# Exploring a minibinder for an archaeal ArsR family regulator

The target is an ArsR family transcriptional regulator from Archaea, or possibly one domain of it.

Target sequence: MINNNQGEHMEQGLEESILDYLKTTDAGATASEISRALDINRMTAVKYLEVMRATGLVDFRKVGMAKQYYATSNLSYAQAALLLQARQLLHSIETVDDHLEVFRDTITSHLEIIASYKKQDRQKFLNIIEEAREELSK

Starting binder: SEEEELRRELEELRRLHEELEEDARRAKREGNREIRKAVIAHRLDFLRGWARAEPGERLAVVRRFRRAARRLRRRIERARR

Structure prediction before any mutation:
């Protein structure tokens, strides 16, 4: 009998925990440091970090032989995730009108997150809206 | 409360936006890109206003866009005659 109770999907709370931890470290952290700090398997940390890097939430720098991961911004996980989703939706547009409607609807469902941006961070989100407005004019 | 009033105004705006989306779907079927683009533009402009607003400005922004949505609906109705 195959064991169907083992989870093999990424845990949403873990991405947020990794990001929060990285924001407390000025120099960044290796996957080993992250795994110890969060009490998770090192390969799990590597898997999450690879996905988070591919989506732009983290990046790394090499210090000697090690990769030191760092958060790409000071935003909360929810704020950073929304910016990345919005950017991705906008860049995936094959026909401007159809995809701008999807972008609009998706972003509209997150009004509370949009309201949560600090004054200094609002421009990041506003720039994406301006890009959408410019695309509409083409 | 002001929070409750904001919630009620957002619900009314959402309702008006649903009506505008019905207009946009009709415009799409008829090949009228101008109406469709105007509805998209109105809703993107709302998102911009919402994102810019300080907490105390949000009710005013929502009310402004509720009035703008009604004006757009009237404009769309005139274009159909």
């Amino acid at each position: 009998m195959i064991n169907n109770n083992q989870g093999e999907h990424m845990e949403q709370g873990l991405e947020e925990s990794i990001l929060d931890y990285l924001k407390t470290t000025d120099a960044g952290a290796t996957a080993s440091e992250i795994s110890r700090a969060l009490d998770i398997n090192r390969m799990t940390a590597v898997k999450y970090l690879e996905v988070m890097r591919a989506t732009g939430l983290v990046d790394f720098r090499k210090v000697g032989m090690a990769k030191q991961y760092y958060a790409t911004s000071n935003l909360s996980y929810a704020q950073a995730a929304l910016l990345l989703q919005a950017r991705q939706l906008l860049h995936s547009i094959e026909t401007v009108d159809d995809h701008l409607e999807v972008f609009r609807d998706t972003i509209t469902s997150h009004l509370e997150i949009i309201a949560s941006y600090k004054k200094q961070d609002r421009q990041k989100f506003l720039n994406i809206i301006e890009e959408a407005r410019e695309e509409l004019s083409k | 409360s002001e929070e409750e009033e904001l919630r009620r105004e957002l619900e009314e705006l959402r309702r008006l936006h649903e009506e505008l989306e019905e207009d946009a779907r009709r415009a799409k079927r008829e090949g009228n890109r101008e109406i469709r683009k105007a509805v998209i533009a109105h809703r993107l402009d709302f998102l911009r206003g919402w994102a810019r607003a300080e907490p105390g400005e949000r009710l005013a922004v929502v009310r402004r866009f509720r009035r703008a949505a009604r004006r757009l609906r009237r404009r769309i109705e005139r274009a159909r005659r």

Every structure here, like every gain, loss or neutral effect, is a computational estimate rather than a measurement.

## 1. What happens when R48K trades one positive charge for another?

Arg48, on binder helix 2, forms a salt bridge with the target's Glu130 and lies near its positive Arg133. R48K leaves predicted binding about the same, so the starting design remains the template, the best design so far. Lysine keeps the salt bridge, which may explain the tie.

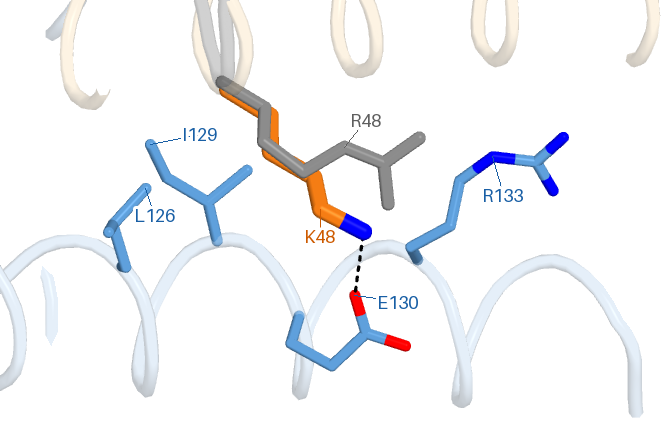
R48K, with the old side chain in gray, the new one in orange, and target residues Leu126, Ile129, Glu130 and Arg133 in blue. The close-ups each come from a single predicted structure, whose polar contacts are dashed; the text counts only contacts that most of the models share.

## 2. What does R33E/K37Q/R58Q do?

On binder helix 2, Arg33 pairs with target Asp97 and Lys37 rests against target Leu136. On helix 3, Arg58 contacts target Ala115 and hydrogen bonds to its backbone. The triple mutation is predicted to weaken binding greatly and is dropped.

The variant cannot be placed reliably on the target. Repulsion between the new glutamate and target Asp97 is plausible, but no single mutation can be blamed.

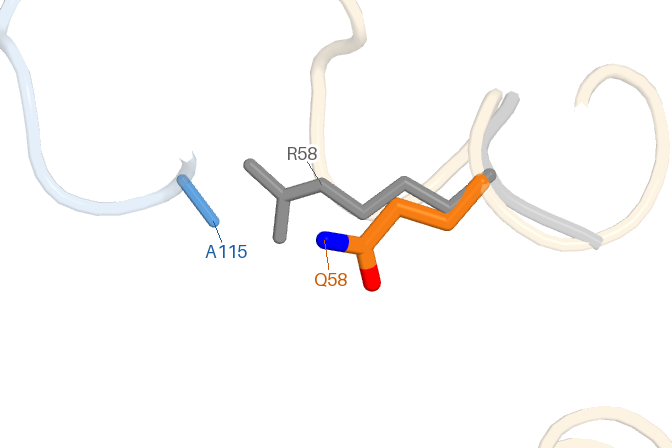
R58Q near target Ala115, with the variant overlaid on the template's pose.

## 3. How does W50E change things?

Trp50, on binder helix 2, lies against the target's Leu111, Ile114 and Ala115 and hydrogen bonds to the Leu111 backbone. W50E underperforms in silico and is set aside. Its binding geometry is uncertain, but a charged glutamate is probably a poor cover for this nonpolar patch.

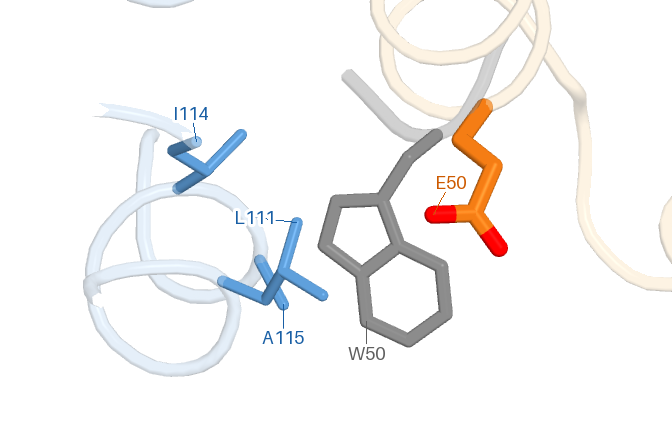
W50E beside target Leu111, Ile114 and Ala115.

## 4. Does the added hydroxyl of F46Y matter?

Phe46, on binder helix 2, leans on target Leu111. F46Y is computed to be roughly neutral, and the template stays. Tyrosine only grazes the leucine, suggesting that this contact can loosen at little cost.

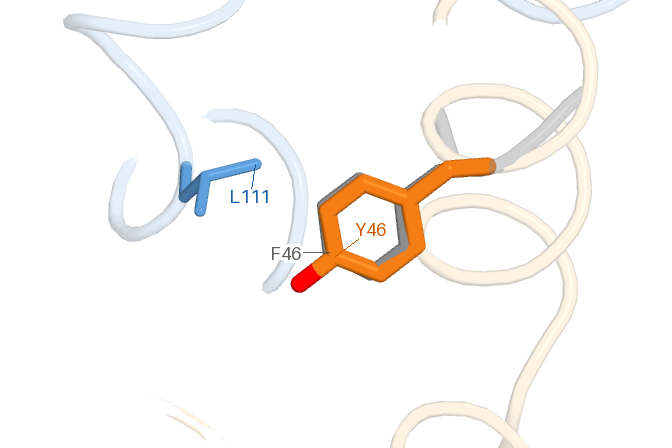
F46Y next to target Leu111.

## 5. What is the effect of A51D?

The small Ala51 of binder helix 2 nestles against target Phe125 and Leu126. A51D is computed to be strongly unfavorable and is discarded. No dependable pose emerges, though pressing a carboxylate against two hydrophobic side chains would likely strip it of water without offering a partner.

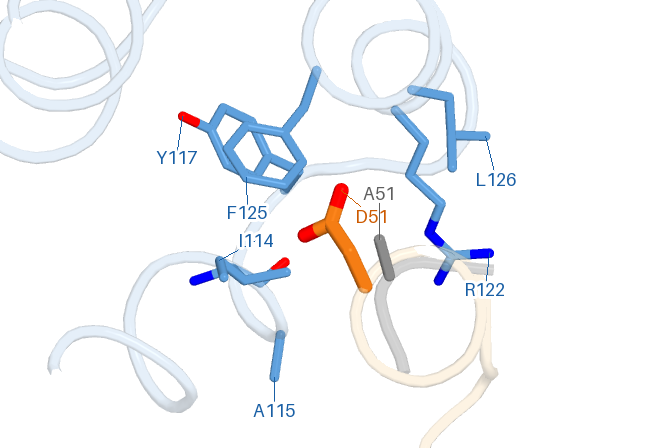
A51D overlaid on the template's pose, near target Ile114, Arg122, Phe125 and Leu126.

## 6. What about a longer acid, with A51E?

A51E replaces the same binder methyl group beside target Phe125 and Leu126. It is predicted to weaken binding, though less severely than aspartate, and alanine stays. The pose is again unresolved. Glutamate's reach might let its charge escape partway toward water.

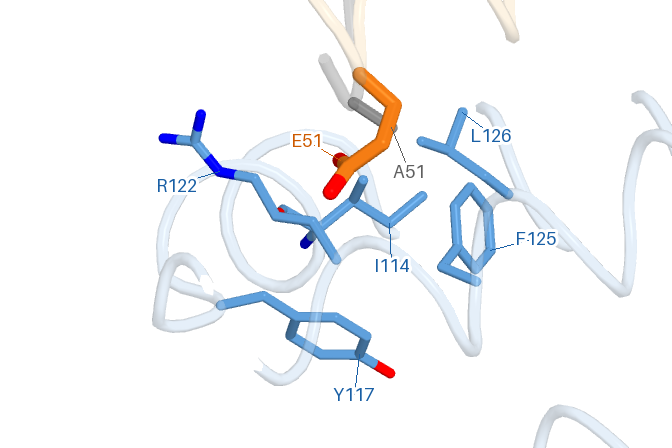
A51E among target Tyr117, Arg122, Phe125 and Leu126.

## 7. How does the uncharged A51N fare?

A51N puts a neutral amide where binder Ala51 meets target Phe125 and Leu126. The variant underperforms the template in silico and is not kept. It has no trustworthy pose either. Since asparagine is uncharged, the likely problem shared by all three replacements is polarity, extra bulk, or both.

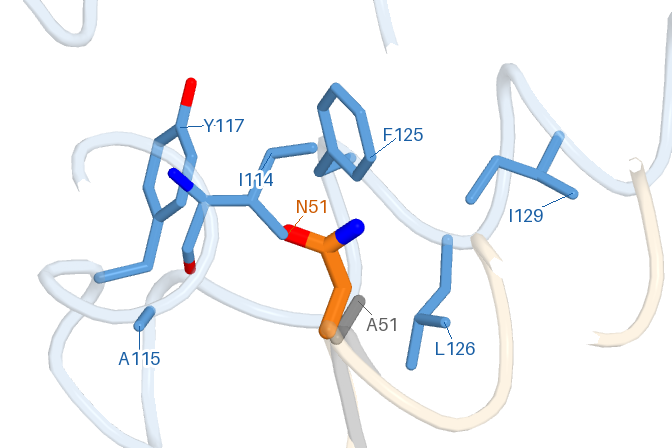
A51N overlaid on the template's pose, near target Phe125, Leu126 and Ile129.

## 8. What does one more carbon do in V39I?

Val39, on binder helix 2, has no consistent contact with the target. V39I is predicted to strengthen binding and joins the template.

Isoleucine just brushes target Arg104. Elsewhere, binder Leu47 gains contact with target Ile129, while binder Arg36 loses its hold on target Asp97. A subtle repositioning of the helix is possible, but the contacts do not clearly explain the gain.

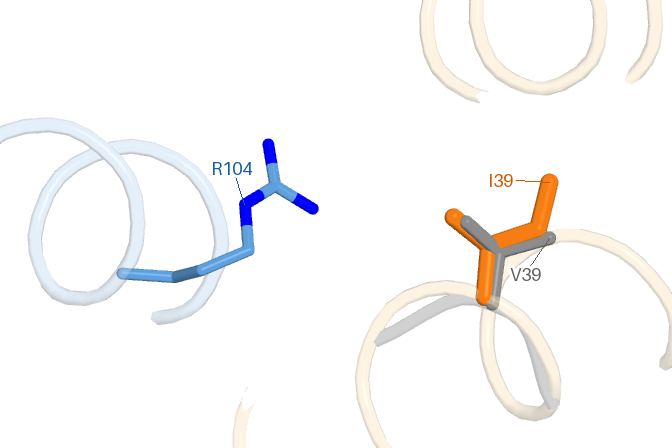
V39I near target Arg104.

## 9. What follows when R43F swaps a charge for a ring?

Arg43, on binder helix 2, forms a salt bridge with target Asp105 but also presses against the like-charged target Arg104. R43F outperforms the template in silico and is carried forward.

Phenylalanine settles against target Leu100 and Phe103. Hydrophobic packing and relief from repulsion probably outweigh the lost salt bridges, which include others made by binder Arg33 and Arg36.

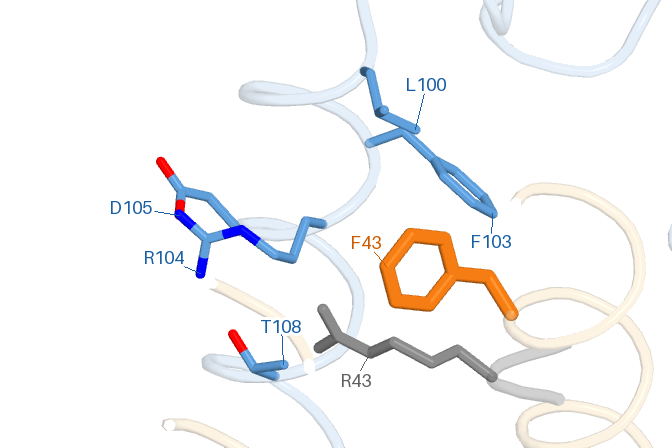
R43F with target Leu100, Phe103, Arg104 and Asp105.

## 10. How does helix 2 respond to D45N/F46S/R52M?

In the current template, binder Asp45 pairs with target Arg133, and binder Phe46 touches target Leu111. Binder Arg52 lies along target Leu126 and pairs with target Glu130. Together, the mutations are computed to be highly unfavorable, and none is kept.

Asn45 retains a hydrogen bond to the arginine and Met52 still touches target Leu126, but both salt bridges are gone, and binder Ser46 makes no lasting contact. Any of these losses could contribute.

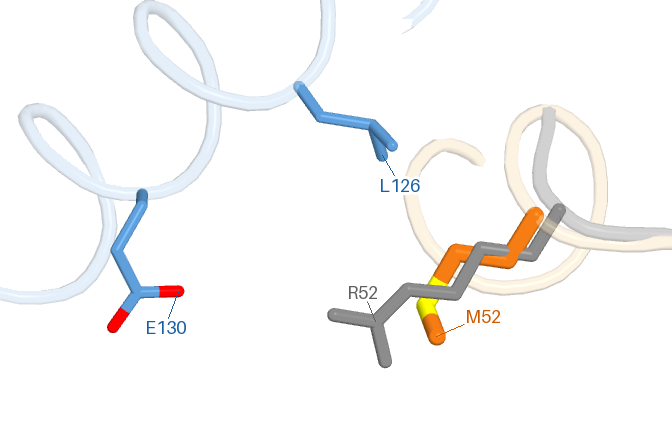
R52M beside target Leu126 and Glu130.

## 11. What comes of combining E21H/D45W/W50V?

Glu21, on binder helix 1, contacts target Leu100 and Glu101 and forms a salt bridge with target Arg104. Binder Asp45 pairs with target Arg133, and binder Trp50 covers the patch around target Leu111. This combination underperforms by a wide margin in silico, leaving the template unchanged.

Without a credible pose, the cause is unclear. Removing two salt bridges and a large ring together may be too much.

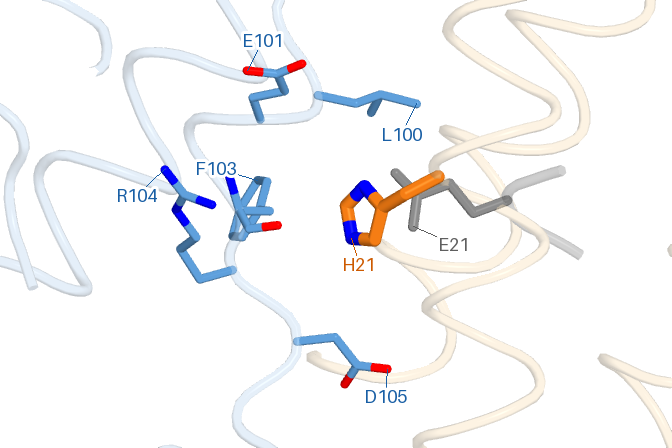
E21H near target Leu100, Glu101 and Arg104.

## 12. Where does R14K/H17F/R48I lead?

On binder helix 1, Arg14 sits near the like-charged target Arg104, which binder His17 lightly touches. Binder Arg48 contacts target Leu126 and pairs with target Glu130, close to target Arg133. The trio is computed to be favorable and becomes the new template.

Binder Lys14 contacts target Thr108 and hydrogen bonds to its backbone, while binder Phe17 rests on target Arg104. Binder Ile48 fits among the target's Leu126, Ile129, Glu130 and Arg133, a reminder that charged residues also offer carbon atoms for packing. Less repulsion and closer packing probably help, though the credit cannot be divided.

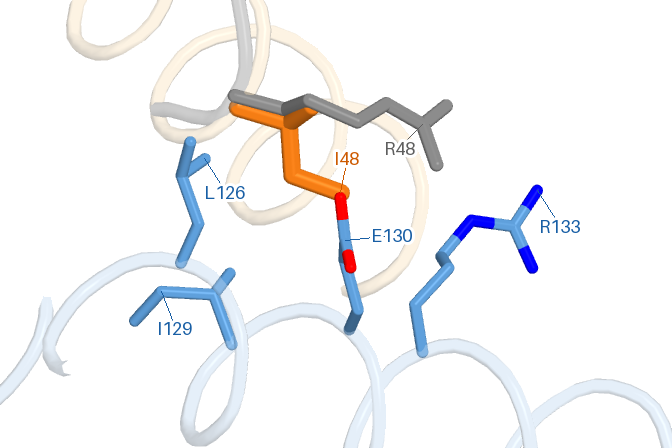
R48I among target Leu126, Ile129, Glu130 and Arg133.

## 13. What does a ring do in R36Y?

In this template, Arg36 on binder helix 2 again lies against target Asp97 and forms a salt bridge with it. R36Y is predicted to weaken binding, so arginine stays.

Tyrosine contacts target Leu100 instead, and binder Phe17 and Glu18 lose their packing against target Arg104. The new contacts apparently do not repay those losses and the missing charge pair.

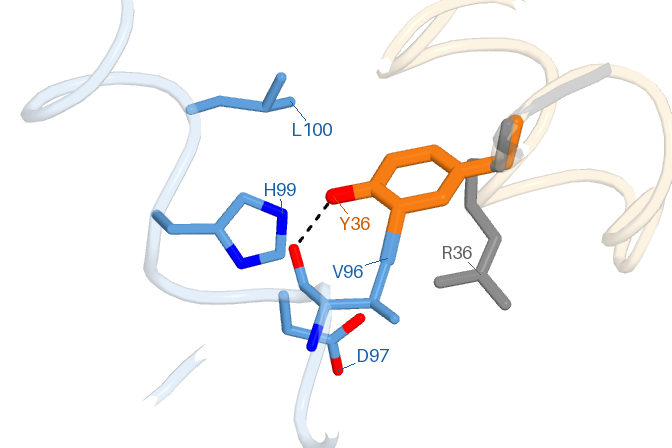
R36Y with target Val96, Asp97, His99 and Leu100.

## 14. Does the methyl group removed by A24G matter?

Ala24, on binder helix 1, makes only glancing contact with target Leu100. A24G performs about as well as the template in silico and is not adopted. Glycine skims the same leucine, so the methyl probably adds little to the interface.

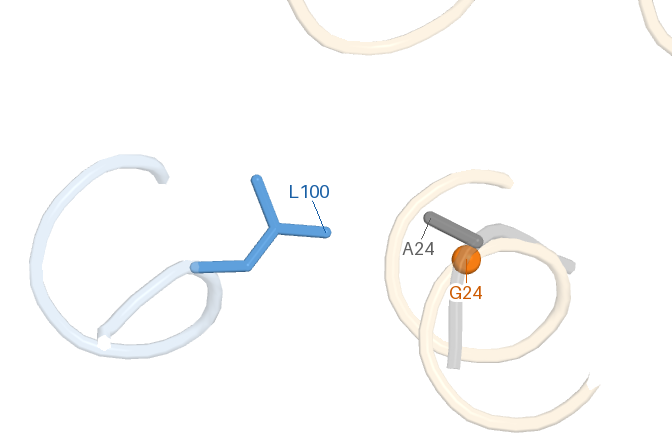
A24G near target Leu100.

## 15. What does R58Y change on helix 3?

Binder Arg58 now only just reaches target Ala115. With R58Y, predicted binding is essentially unchanged, and the template stands. Tyrosine sits more snugly against that alanine, but binder Lys14 loses its hydrogen bond to target Thr108, and the effects may cancel.

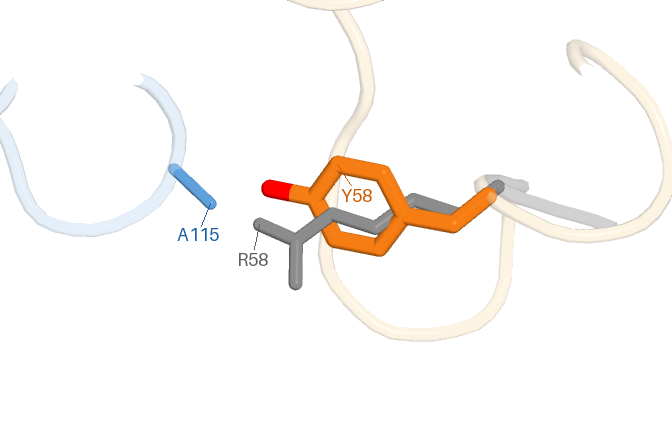
R58Y beside target Ala115.

## 16. How does a different aromatic fare in W50Y?

Binder Trp50 covers target Leu111 and Ile114 and hydrogen bonds to the Leu111 backbone. W50Y is computed to be about neutral, so tryptophan is retained.

Tyrosine keeps both packing contacts without the hydrogen bond. Alongside W50E, this suggests that covering the nonpolar patch matters more than that bond.

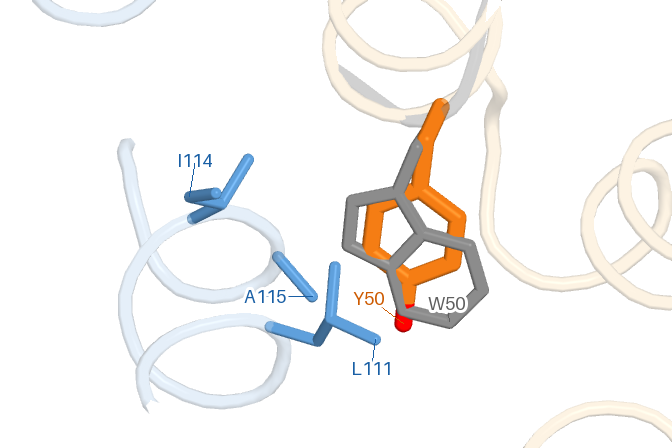
W50Y with target Leu111, Ile114 and Ala115.

## The resulting design

The best design overall is the template from step 12, carrying R14K/H17F/V39I/R43F/R48I. Together, these mutations are predicted to strengthen binding greatly over the start, and the interface is modelled with confidence.

Final binder: SEEEELRRELEELKRLFEELEEDARRAKREGNREIRKAIIAHFLDFLIGWARAEPGERLAVVRRFRRAARRLRRRIERARR

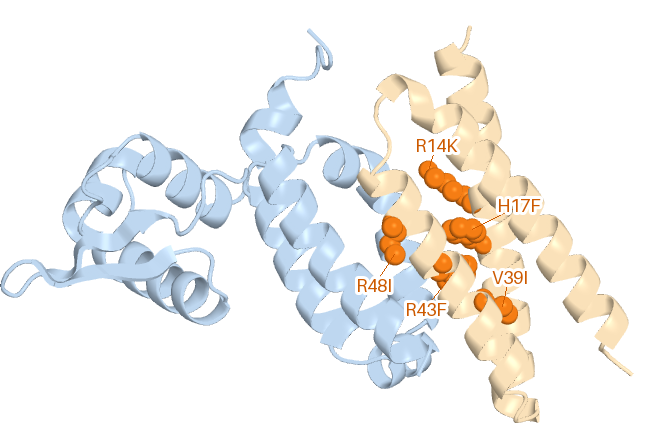
The final complex, with the target in pale blue, the binder in pale orange, and side chains that differ from the start as orange spheres.

## What does this target want from a binder?

The predictions favor a hydrophobic stripe along binder helix 2. Its Ile40, Phe43, Leu44, Phe46, Leu47 and Ile48 cover a target surface that includes Val96, Leu100, Phe103, Ile107 and Ile129, although positions 40, 44 and 47 were never varied. Binder position 43 favors phenylalanine over arginine, position 50 accepts tryptophan or tyrosine, and position 51 does best with the small, nonpolar alanine. Isoleucine is preferred to valine at 39, for unclear reasons.

Around that stripe, the models favor complementary charges. The binder's Glu21, Arg36, Asp45 and Arg52 pair with the target's Arg104, Asp97, Arg133 and Glu130, respectively, with only Arg36 tested alone. Binder Lys14 and Phe17 add contacts from helix 1 and are favored as a group with Ile48, while positions 24 and 58 show some latitude.

The predictions argue against acids at binder positions 50 and 51, larger polar residues at 51, and removing several salt bridges and packing contacts at once. They also suggest keeping binder arginines from crowding the target's Arg104 and Arg133, where nonpolar packing appears to serve better.